# Mutating a minibinder against hypoxanthine/guanine phosphoribosyltransferase

The target was hypoxanthine/guanine phosphoribosyltransferase from Methanococcus vannielii.

Target sequence: MKRLLENSLETCPIVKRGPYHYFIHPISDGVPLVEPELLRDVSTRVIKMIDTNVDKIVTAEAMGIPIVTAVSIATDIPYVIMRKREYLLEGEVPVHQETGYSKGELYLNGINKGDKVVILDDVISTGGTLVAIIRALKRAGADIKDVVCIIDRGQGKNIVEKETGYKVKTLVKIEVVDGKVKILE

Starting binder sequence: NEEEDEKVLKEVMKIFQEMDDGDEEGLQKLKQMYEKEEKSPNPNARVLRRIAMLIILAENEIKNA

The two are predicted to dock like this:
């Protein structure tokens, strides 16, 4: 019998925007409703696949937050949230170190050199943001123990591993085929 | 003491991480560890809360297996 995460993905709505089809799901979007049972299904599976002997969990706003909160409450591991705005605190690291007229879209706070961390986020697609997050944590001196995303919907895992050497663990791999979500793994 | 509490919590997490979907035996081990701490001379509330949370997750997983 399929788990709640997988069943909910197979029945979620698909929205077309230009040439792109987007699934809408409580894990990736918080829409229409985030059920506690879904968070329990997801958090239980995350806890079973990570090194829990770590100092902090790292996530990005917005939809990483419900997941990391459920995991944190169950494990007593604190977490930090990469935010889309600067706070200009000492030790703040811009996640996207772009030059020229480009601006970083995420900012990392609360990581000390030598911290053991788990990265936990909602969806991996192209992998570009996750590569940047991993590099920012390395610049902060963190010891990354695991990298987890709930939903894999692209080729991003291979790109992240090739660019950084880190394997990304995921709970489910999907693709959108004929206007529907299809579970691949 | 603090070192013993951390050893208990590491053991509890190991049991939880090794459980599959229908592991009633693993659930009973978690419950036994909770009872042992609860009945100890000086129960640690933090330890009890963390074990209880993992029991809740394990019960939910077994129910939905």
């Amino acid at each position: 019998m399929k788990r709640l995460l997988e069943n909910s993905l197979e029945t979620c709505p698909i929205v077309k925007r230009g040439p792109y089809h987007y699934f809408i799901h409580p894990i990736s979007d918080g829409v229409p409703l985030v059920e506690p049972e879904l968070l329990r299904d997801v958090s239980t599976r995350v806890i079973k696949m990570i090194d829990t002997n770590v100092d902090k969990i790292v996530t990005a706003e917005a939809m990483g937050i419900p997941i990391v909160t459920a995991v944190s409450i169950a494990t007593d591991i604190p977490y930090v949230i990469m935010r889309k705005r600067e706070y200009l605190l000492e030790g703040e690291v811009p996640v996207h170190q772009e030059t020229g007229y480009s601006k970083g879209e995420l900012y990392l706070n609360g990581i000390n050199k030598g911290d053991k961390v788990v990265i936990l986020d909602d969806v991996i697609s192209t992998g570009g943001t996750l590569v940047a997050i991993i590099r920012a944590l390395k610049r902060a001196g963190a010891d990354i123990k695991d990298v987890v995303c709930i939903i894999d919907r692209g080729q991003g895992k291979n790109i992240v591993e090739k660019e950084t050497g880190y394997k990304v663990k995921t709970l489910v791999k999907i693709e959108v085929v004929d206007g529907k979500v299809k579970i691949l793994e | 003491n603090e070192e013993e509490d951390e050893k208990v919590l590491k053991e509890v997490m190991k049991i939880f991480q090794e459980m599959d979907d229908g592991d009633e035996e693993g659930l009973q081990k978690l419950k036994q560890m909770y009872e042992k701490e609860e009945k100890s001379p000086n129960p640690n509330a933090r330890v009890l809360r963390r074990i209880a949370m993992l029991i809740i997750l394990a019960e939910n997983e077994i129910k939905n297996a």

Every structure and outcome here was computed by a model, and none was measured in a laboratory.

Variant 1. The starting binder, the first template, received p.Phe16Glu in helix 1, where Phe16 lay against target Thr44, Ile47 and Lys48. Engineered into the template, the mutation was predicted to loosen binding greatly and was dropped. The variant could not be placed reliably on the target. A carboxylate was probably a poor substitute for a ring covering Ile47 and the nonpolar parts of its neighbors.

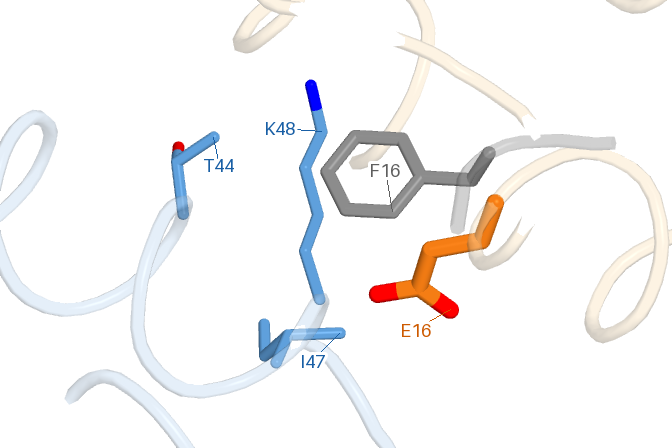
Mutation p.Phe16Glu laid onto the template's pose, with the old side chain gray, the new one orange, and target Thr44, Ile47 and Lys48 blue. In every panel, a dashed line is a polar contact in that particular model; the text follows the consensus of the predictions, so the two can differ.

Variant 2. The pair p.Leu57Ile + p.Ala65Leu changed a helix 3 leucine resting on target Arg40 and the terminal alanine, which grazed target Met1. The variant was predicted to be strongly affinity-lowering and was discarded. No dependable pose emerged. Isoleucine branches closer to the backbone than leucine and may have fitted badly, but neither mutation could be blamed alone.

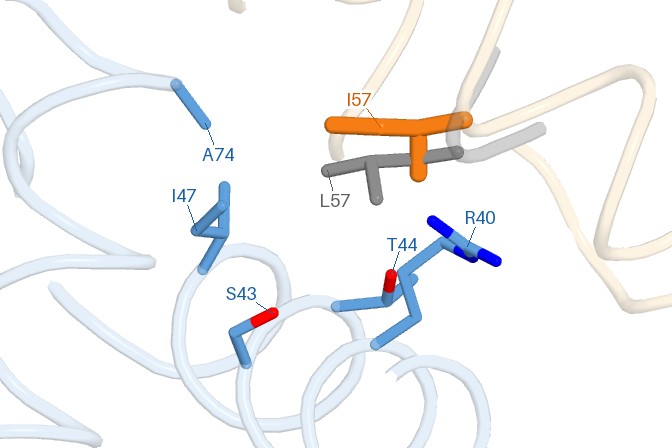
Mutation p.Leu57Ile beside target Arg40, Ser43, Thr44, Ile47 and Ala74.

Variant 3. In p.Phe16Tyr + p.Asp21Asn, the ring on target Thr44, Ile47 and Lys48 gained a hydroxyl, and a loop aspartate paired with target Arg3 lost its charge. The predicted effect was weaker binding, so the template stayed. Tyr16 no longer contacted Thr44, Asn21 only brushed target Met1 and Lys48, and binder Glu61 also parted from Arg3. These losses apparently outweighed new contacts elsewhere, though each mutation's share was unclear.

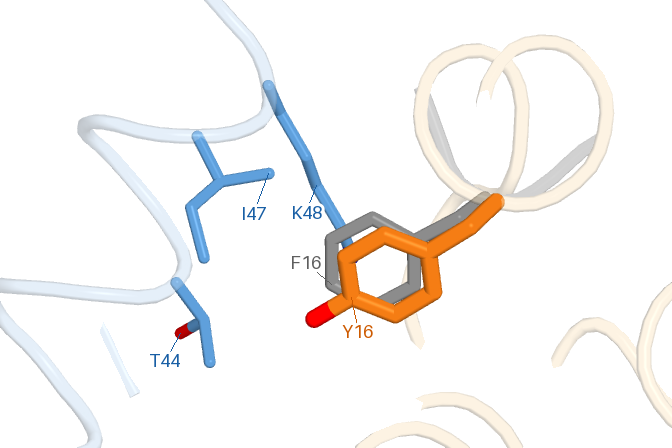
Mutation p.Phe16Tyr with target Thr44, Ile47 and Lys48.

Variant 4. Mutation p.Asn60Asp put a negative charge on a helix 3 residue that leaned on target Arg40. The computed binding verdict was favorable, and the variant became the template. Asp60 kept that contact and added a salt bridge to Arg40, while binder Met53 reached target Ile73. Since the side chain hardly changed in size, a better polar interaction with the arginine was the likely benefit.

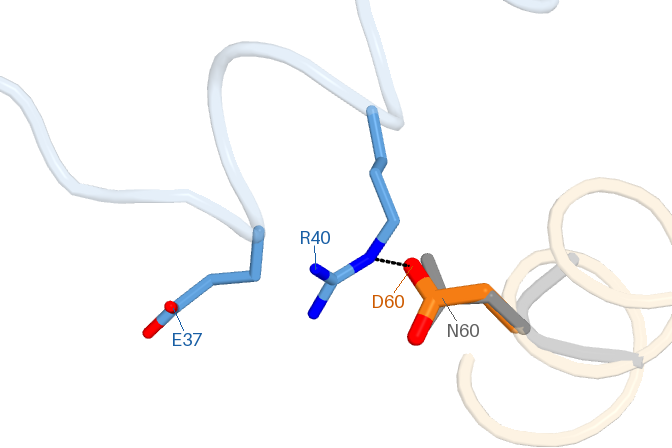
Mutation p.Asn60Asp near target Glu37 and Arg40.

Variant 5. Mutation p.Leu54Ala shortened a helix 3 side chain that only skimmed target Ala74. With it, the binder's modelled hold loosened, and leucine was retained. Ala54 made no lasting target contact, and binder Met53 slipped off target Ile73. The leucine may have supported neighboring side chains, a way for a residue to matter while contributing little contact itself.

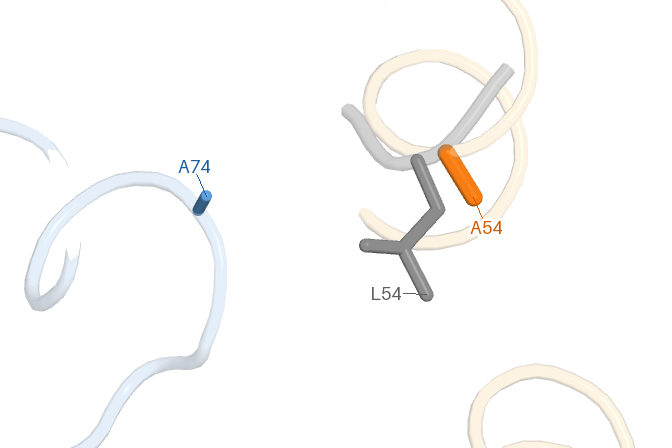
Mutation p.Leu54Ala with target Ala74.

Variant 6. Mutation p.Asp21Phe placed an aromatic ring at the loop position that formed a salt bridge with target Arg3. Under this change, predicted binding was better, and Phe21 was carried forward. The ring lay against Arg3, while binder Glu61 shifted its packing from Arg3 to target Thr44. Arginine offers a flat charged group and a hydrocarbon stem, and covering these may have been worth more than a salt bridge competing with water.

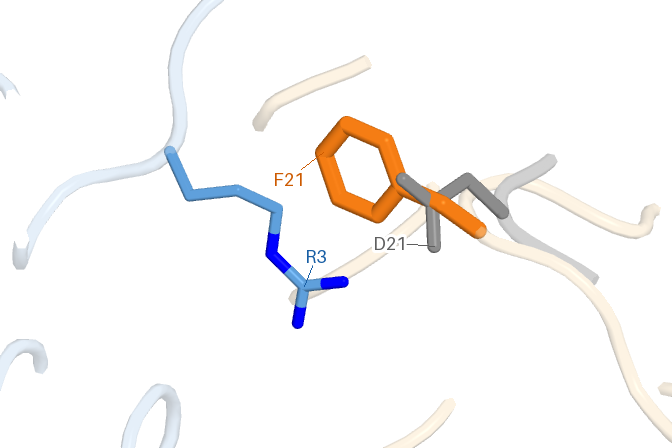
Mutation p.Asp21Phe beside target Arg3.

Variant 7. Mutation p.Met13Leu altered a helix 1 residue nestled against target Ile47 and Thr52. Built into the template, it was predicted to loosen binding and was not kept. Leu13 still met Thr52 but lost Ile47. Both side chains are hydrophobic, so the longer, more flexible methionine probably spanned this patch in a way that leucine could not.

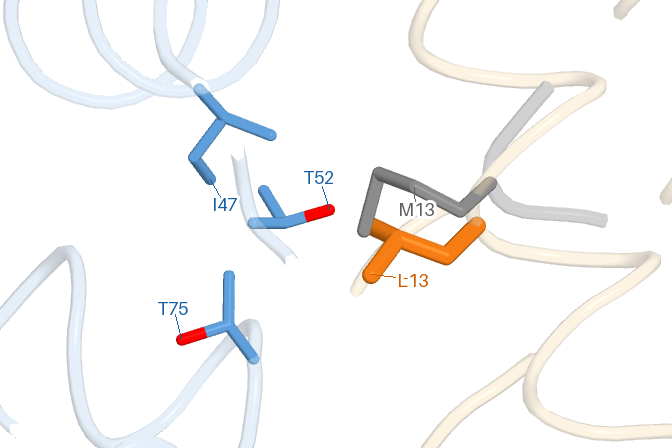
Mutation p.Met13Leu with target Ile47, Thr52 and Thr75.

Variant 8. Both mutations in p.Arg50Val + p.Asn64Leu fell in helix 3. Arg50 had contacted target Thr75 and Asp76, forming a salt bridge with the latter, and Asn64 had hydrogen-bonded to target Glu37. The variant was predicted to be affinity-enhancing and became the template. Val50 scarcely reached the target, Leu64 settled on target Leu4, and binder Arg46 now packed against Asp76. The new hydrophobic contact may have helped while Arg46 compensated for Arg50, but neither mutation was tested alone.

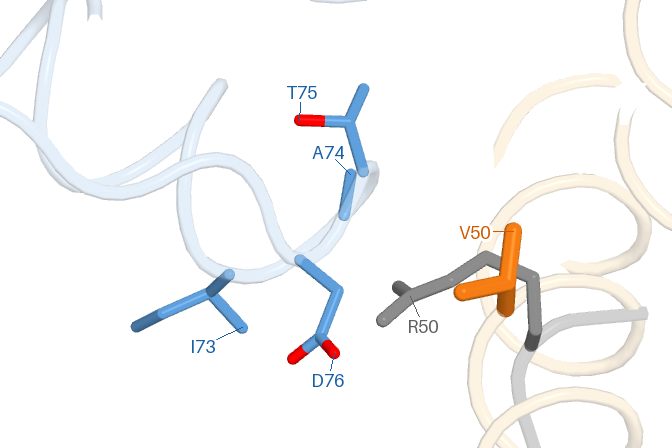
Mutation p.Arg50Val near target Ile73, Ala74, Thr75 and Asp76.

Variant 9. Mutation p.Leu57Trp enlarged the helix 3 residue seated on target Arg40 and Thr44. The expected effect was much weaker binding, and the template stood. Trp57 kept both contacts, reached target Ala74 and hydrogen-bonded to target Ser43, but binder Met13 lost target Ile47. The bulky indole may have disturbed the seating of helix 1, making its local gains costly overall.

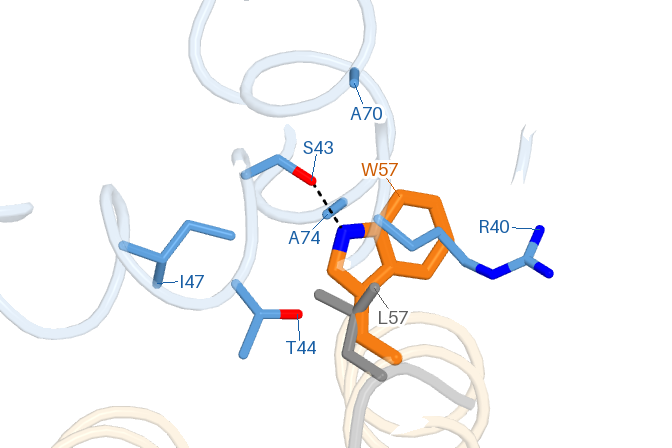
Mutation p.Leu57Trp among target Arg40, Ser43, Thr44, Ile47, Ala70 and Ala74.

Variant 10. The helix 3 pair p.Val50His + p.Leu57Asn replaced a valine at the fringe of target Ala74, Thr75 and Asp76, and the leucine on target Arg40 and Thr44. The computed verdict was strongly unfavorable, and neither was kept. His50 met Asp76, and Asn57 stayed on Arg40 and hydrogen-bonded to Thr44. Despite other gains, binder Gln17, Arg46 and Met53 lost packing against target Lys48, Asp76 and Ala74, respectively. Losing leucine's nonpolar shape was a plausible cause, although His50 could have contributed.

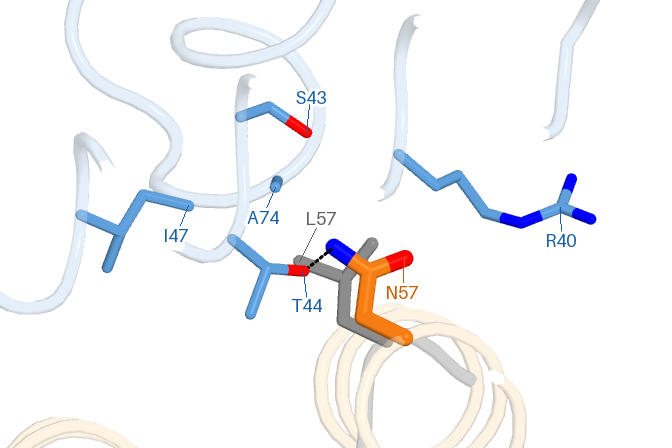
Mutation p.Leu57Asn with target Arg40, Ser43, Thr44, Ile47 and Ala74.

Variant 11. In helix 1, p.Met13Leu + p.Gln17Tyr changed the methionine on target Ile47 and Thr52, and a glutamine that touched target Lys48 and hydrogen-bonded to the backbone of target Ile47 and Ile50. With both, the predicted hold loosened sharply, and the pair was dropped. The binding pose was too uncertain to read. Because Leu13 alone had cost less in an earlier template, removing the glutamine's backbone bonds probably added to the damage.

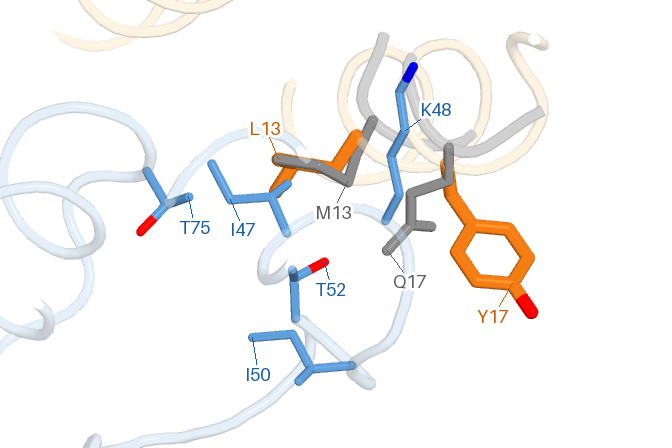
Mutations p.Met13Leu + p.Gln17Tyr near target Ile47, Lys48, Ile50 and Thr52.

Variant 12. Mutation p.Asn42His changed a binder loop residue with no persistent target contact. Under this mutation, predicted binding was essentially unaffected, and the template kept Asn42. His42 did not engage the target either, so the position was probably too remote for this exchange to matter.

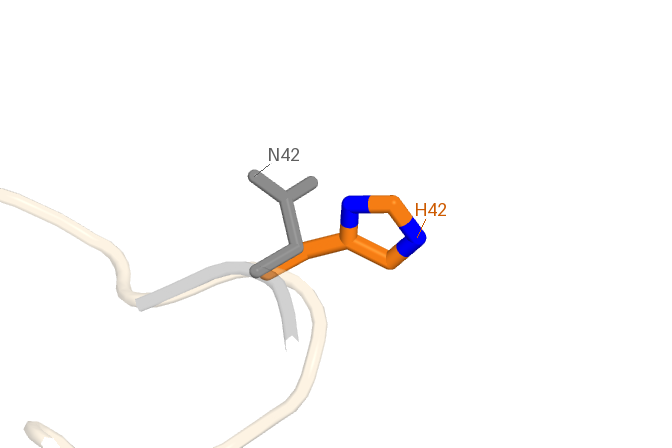
Mutation p.Asn42His, with no target residue close enough to draw.

Variant 13. Mutation p.Glu61Gln neutralized a helix 3 glutamate that formed salt bridges with target Arg3 and Lys48 and rested on target Thr44. Introduced into the template, it loosened modelled binding greatly and was rejected. Gln61 kept Thr44 and hydrogen-bonded to Arg3, but the salt bridges vanished, and binder Leu57 lost Thr44. Since the two side chains are similar in shape, the negative charge between basic target residues was probably what mattered.

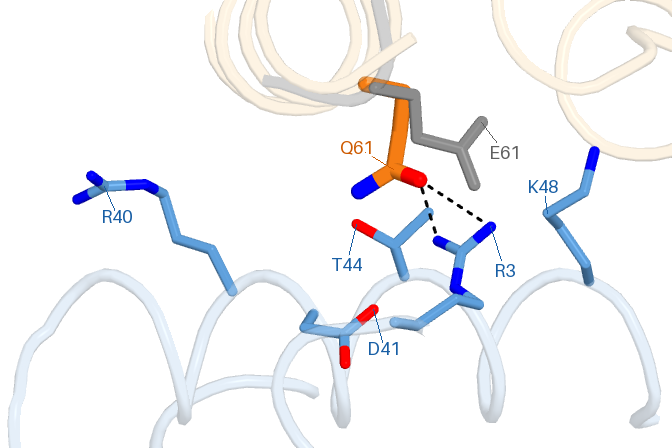
Mutation p.Glu61Gln among target Arg3, Arg40, Asp41, Thr44 and Lys48.

Variant 14. Mutation p.Asp60Asn restored the original helix 3 residue in place of the aspartate paired with target Arg40. The reversion was predicted to be affinity-lowering, so Asp60 stayed. Asn60 still touched Arg40 but lacked the salt bridge, and a new one between binder Lys63 and target Glu37 apparently did not compensate. This agreed with variant 4 in suggesting that the arginine rewarded polar bonding beyond simple contact.

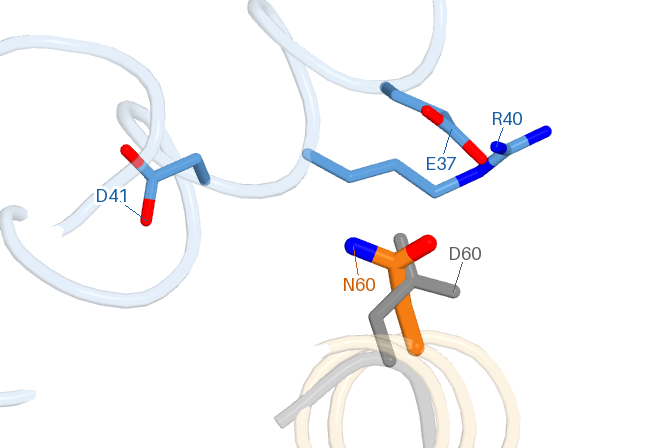
Mutation p.Asp60Asn beside target Glu37, Arg40 and Asp41.

Variant 15. Mutation p.Asp60Gln exchanged the same aspartate, with its salt bridge to target Arg40, for a longer neutral amide. The predicted effect was stronger binding, and Gln60 entered the template. It packed against target Glu37 and Arg40, hydrogen-bonding to Arg40 and to the Glu37 backbone. Its extra methylene probably let it make bonds that asparagine could not reach, so a well-placed polar group seemed more important here than charge.

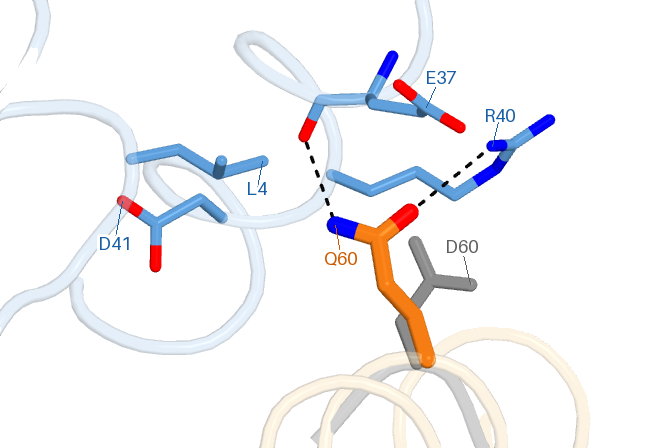
Mutation p.Asp60Gln with target Leu4, Glu37, Arg40 and Asp41.

Variant 16. Mutation p.Met53Ala trimmed a helix 3 methionine lying on target Ala74. The computed binding verdict was about neutral, and Met53 remained. Ala53 still contacted Ala74, which suggested that a methyl group sufficed and the rest of the methionine added little in this template.

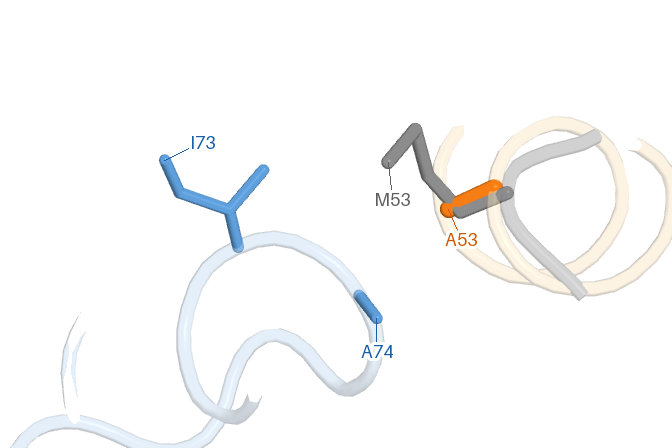
Mutation p.Met53Ala near target Ile73 and Ala74.

Variant 17. The pair p.Met19Glu + p.Gln60Tyr changed a loop residue whose backbone hydrogen-bonded to target Lys48, and the helix 3 glutamine bonded to target Glu37 and Arg40. With these mutations, the modelled hold loosened greatly, and both were discarded. Glu19 kept the backbone bond, whereas Tyr60 kept the packing but lost the hydrogen bonds. Binder Phe21 moved from target Met1 and Arg3 to Lys48, and binder Arg49 lost its salt bridge to target Asp76. The missing bonds at position 60 offered one explanation, but the new charge at position 19 could not be excluded.

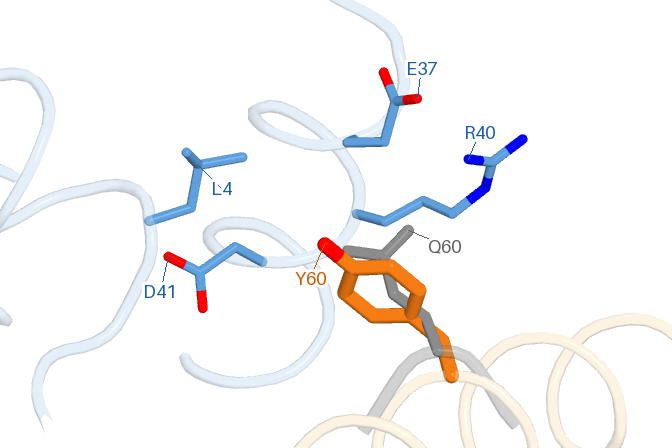
Mutation p.Gln60Tyr with target Leu4, Glu37, Arg40 and Asp41.

The best design was variant 15, carrying p.Asp21Phe + p.Arg50Val + p.Asn60Gln + p.Asn64Leu relative to the start. It was predicted to bind far better than the starting binder, and its interface was modelled with confidence.

Final binder sequence: NEEEDEKVLKEVMKIFQEMDFGDEEGLQKLKQMYEKEEKSPNPNARVLRVIAMLIILAEQEIKLA

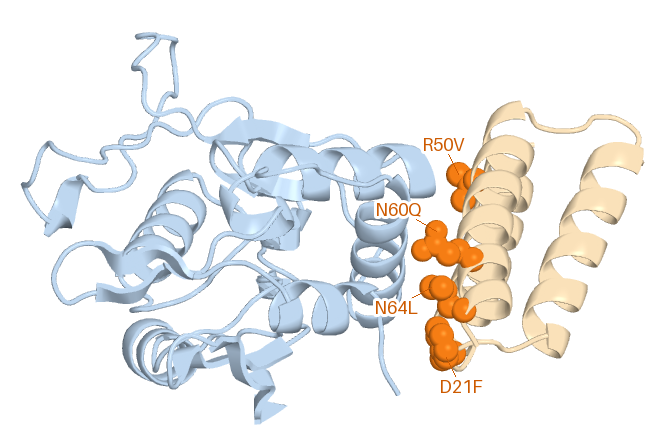
The final complex, with the target pale blue, the binder pale orange and the side chains that differ from the start as orange spheres.

For this target, the predictions favored a helix 1 with flexible Met13 across target Ile47 and Thr52, nonpolar Phe16 over target Thr44, Ile47 and Lys48, and the Gln17 amide against the target backbone. In the following loop, they preferred aromatic Phe21 to aspartate beside target Arg3.

On helix 3, they favored Leu57 on target Arg40, a far-reaching hydrogen-bonding Gln60 at target Glu37 and Arg40, and negatively charged Glu61 between target Arg3 and Lys48, with Leu54 as probable support. Val50 and Leu64 were favored as a pair, while binder Arg46 and Arg49 supplied positive charge to target Asp76. Binder positions 42 and 53 tolerated the exchanges tried.

The changes to avoid, by these predictions, were an acid at binder position 16, leucine at 13, alanine at 54, the short amide at 60 and loss of charge at 61. Every variant replacing Leu57 also fared much worse, as did those with tyrosine at 17 or 60, although among these only tryptophan at 57 was tested alone.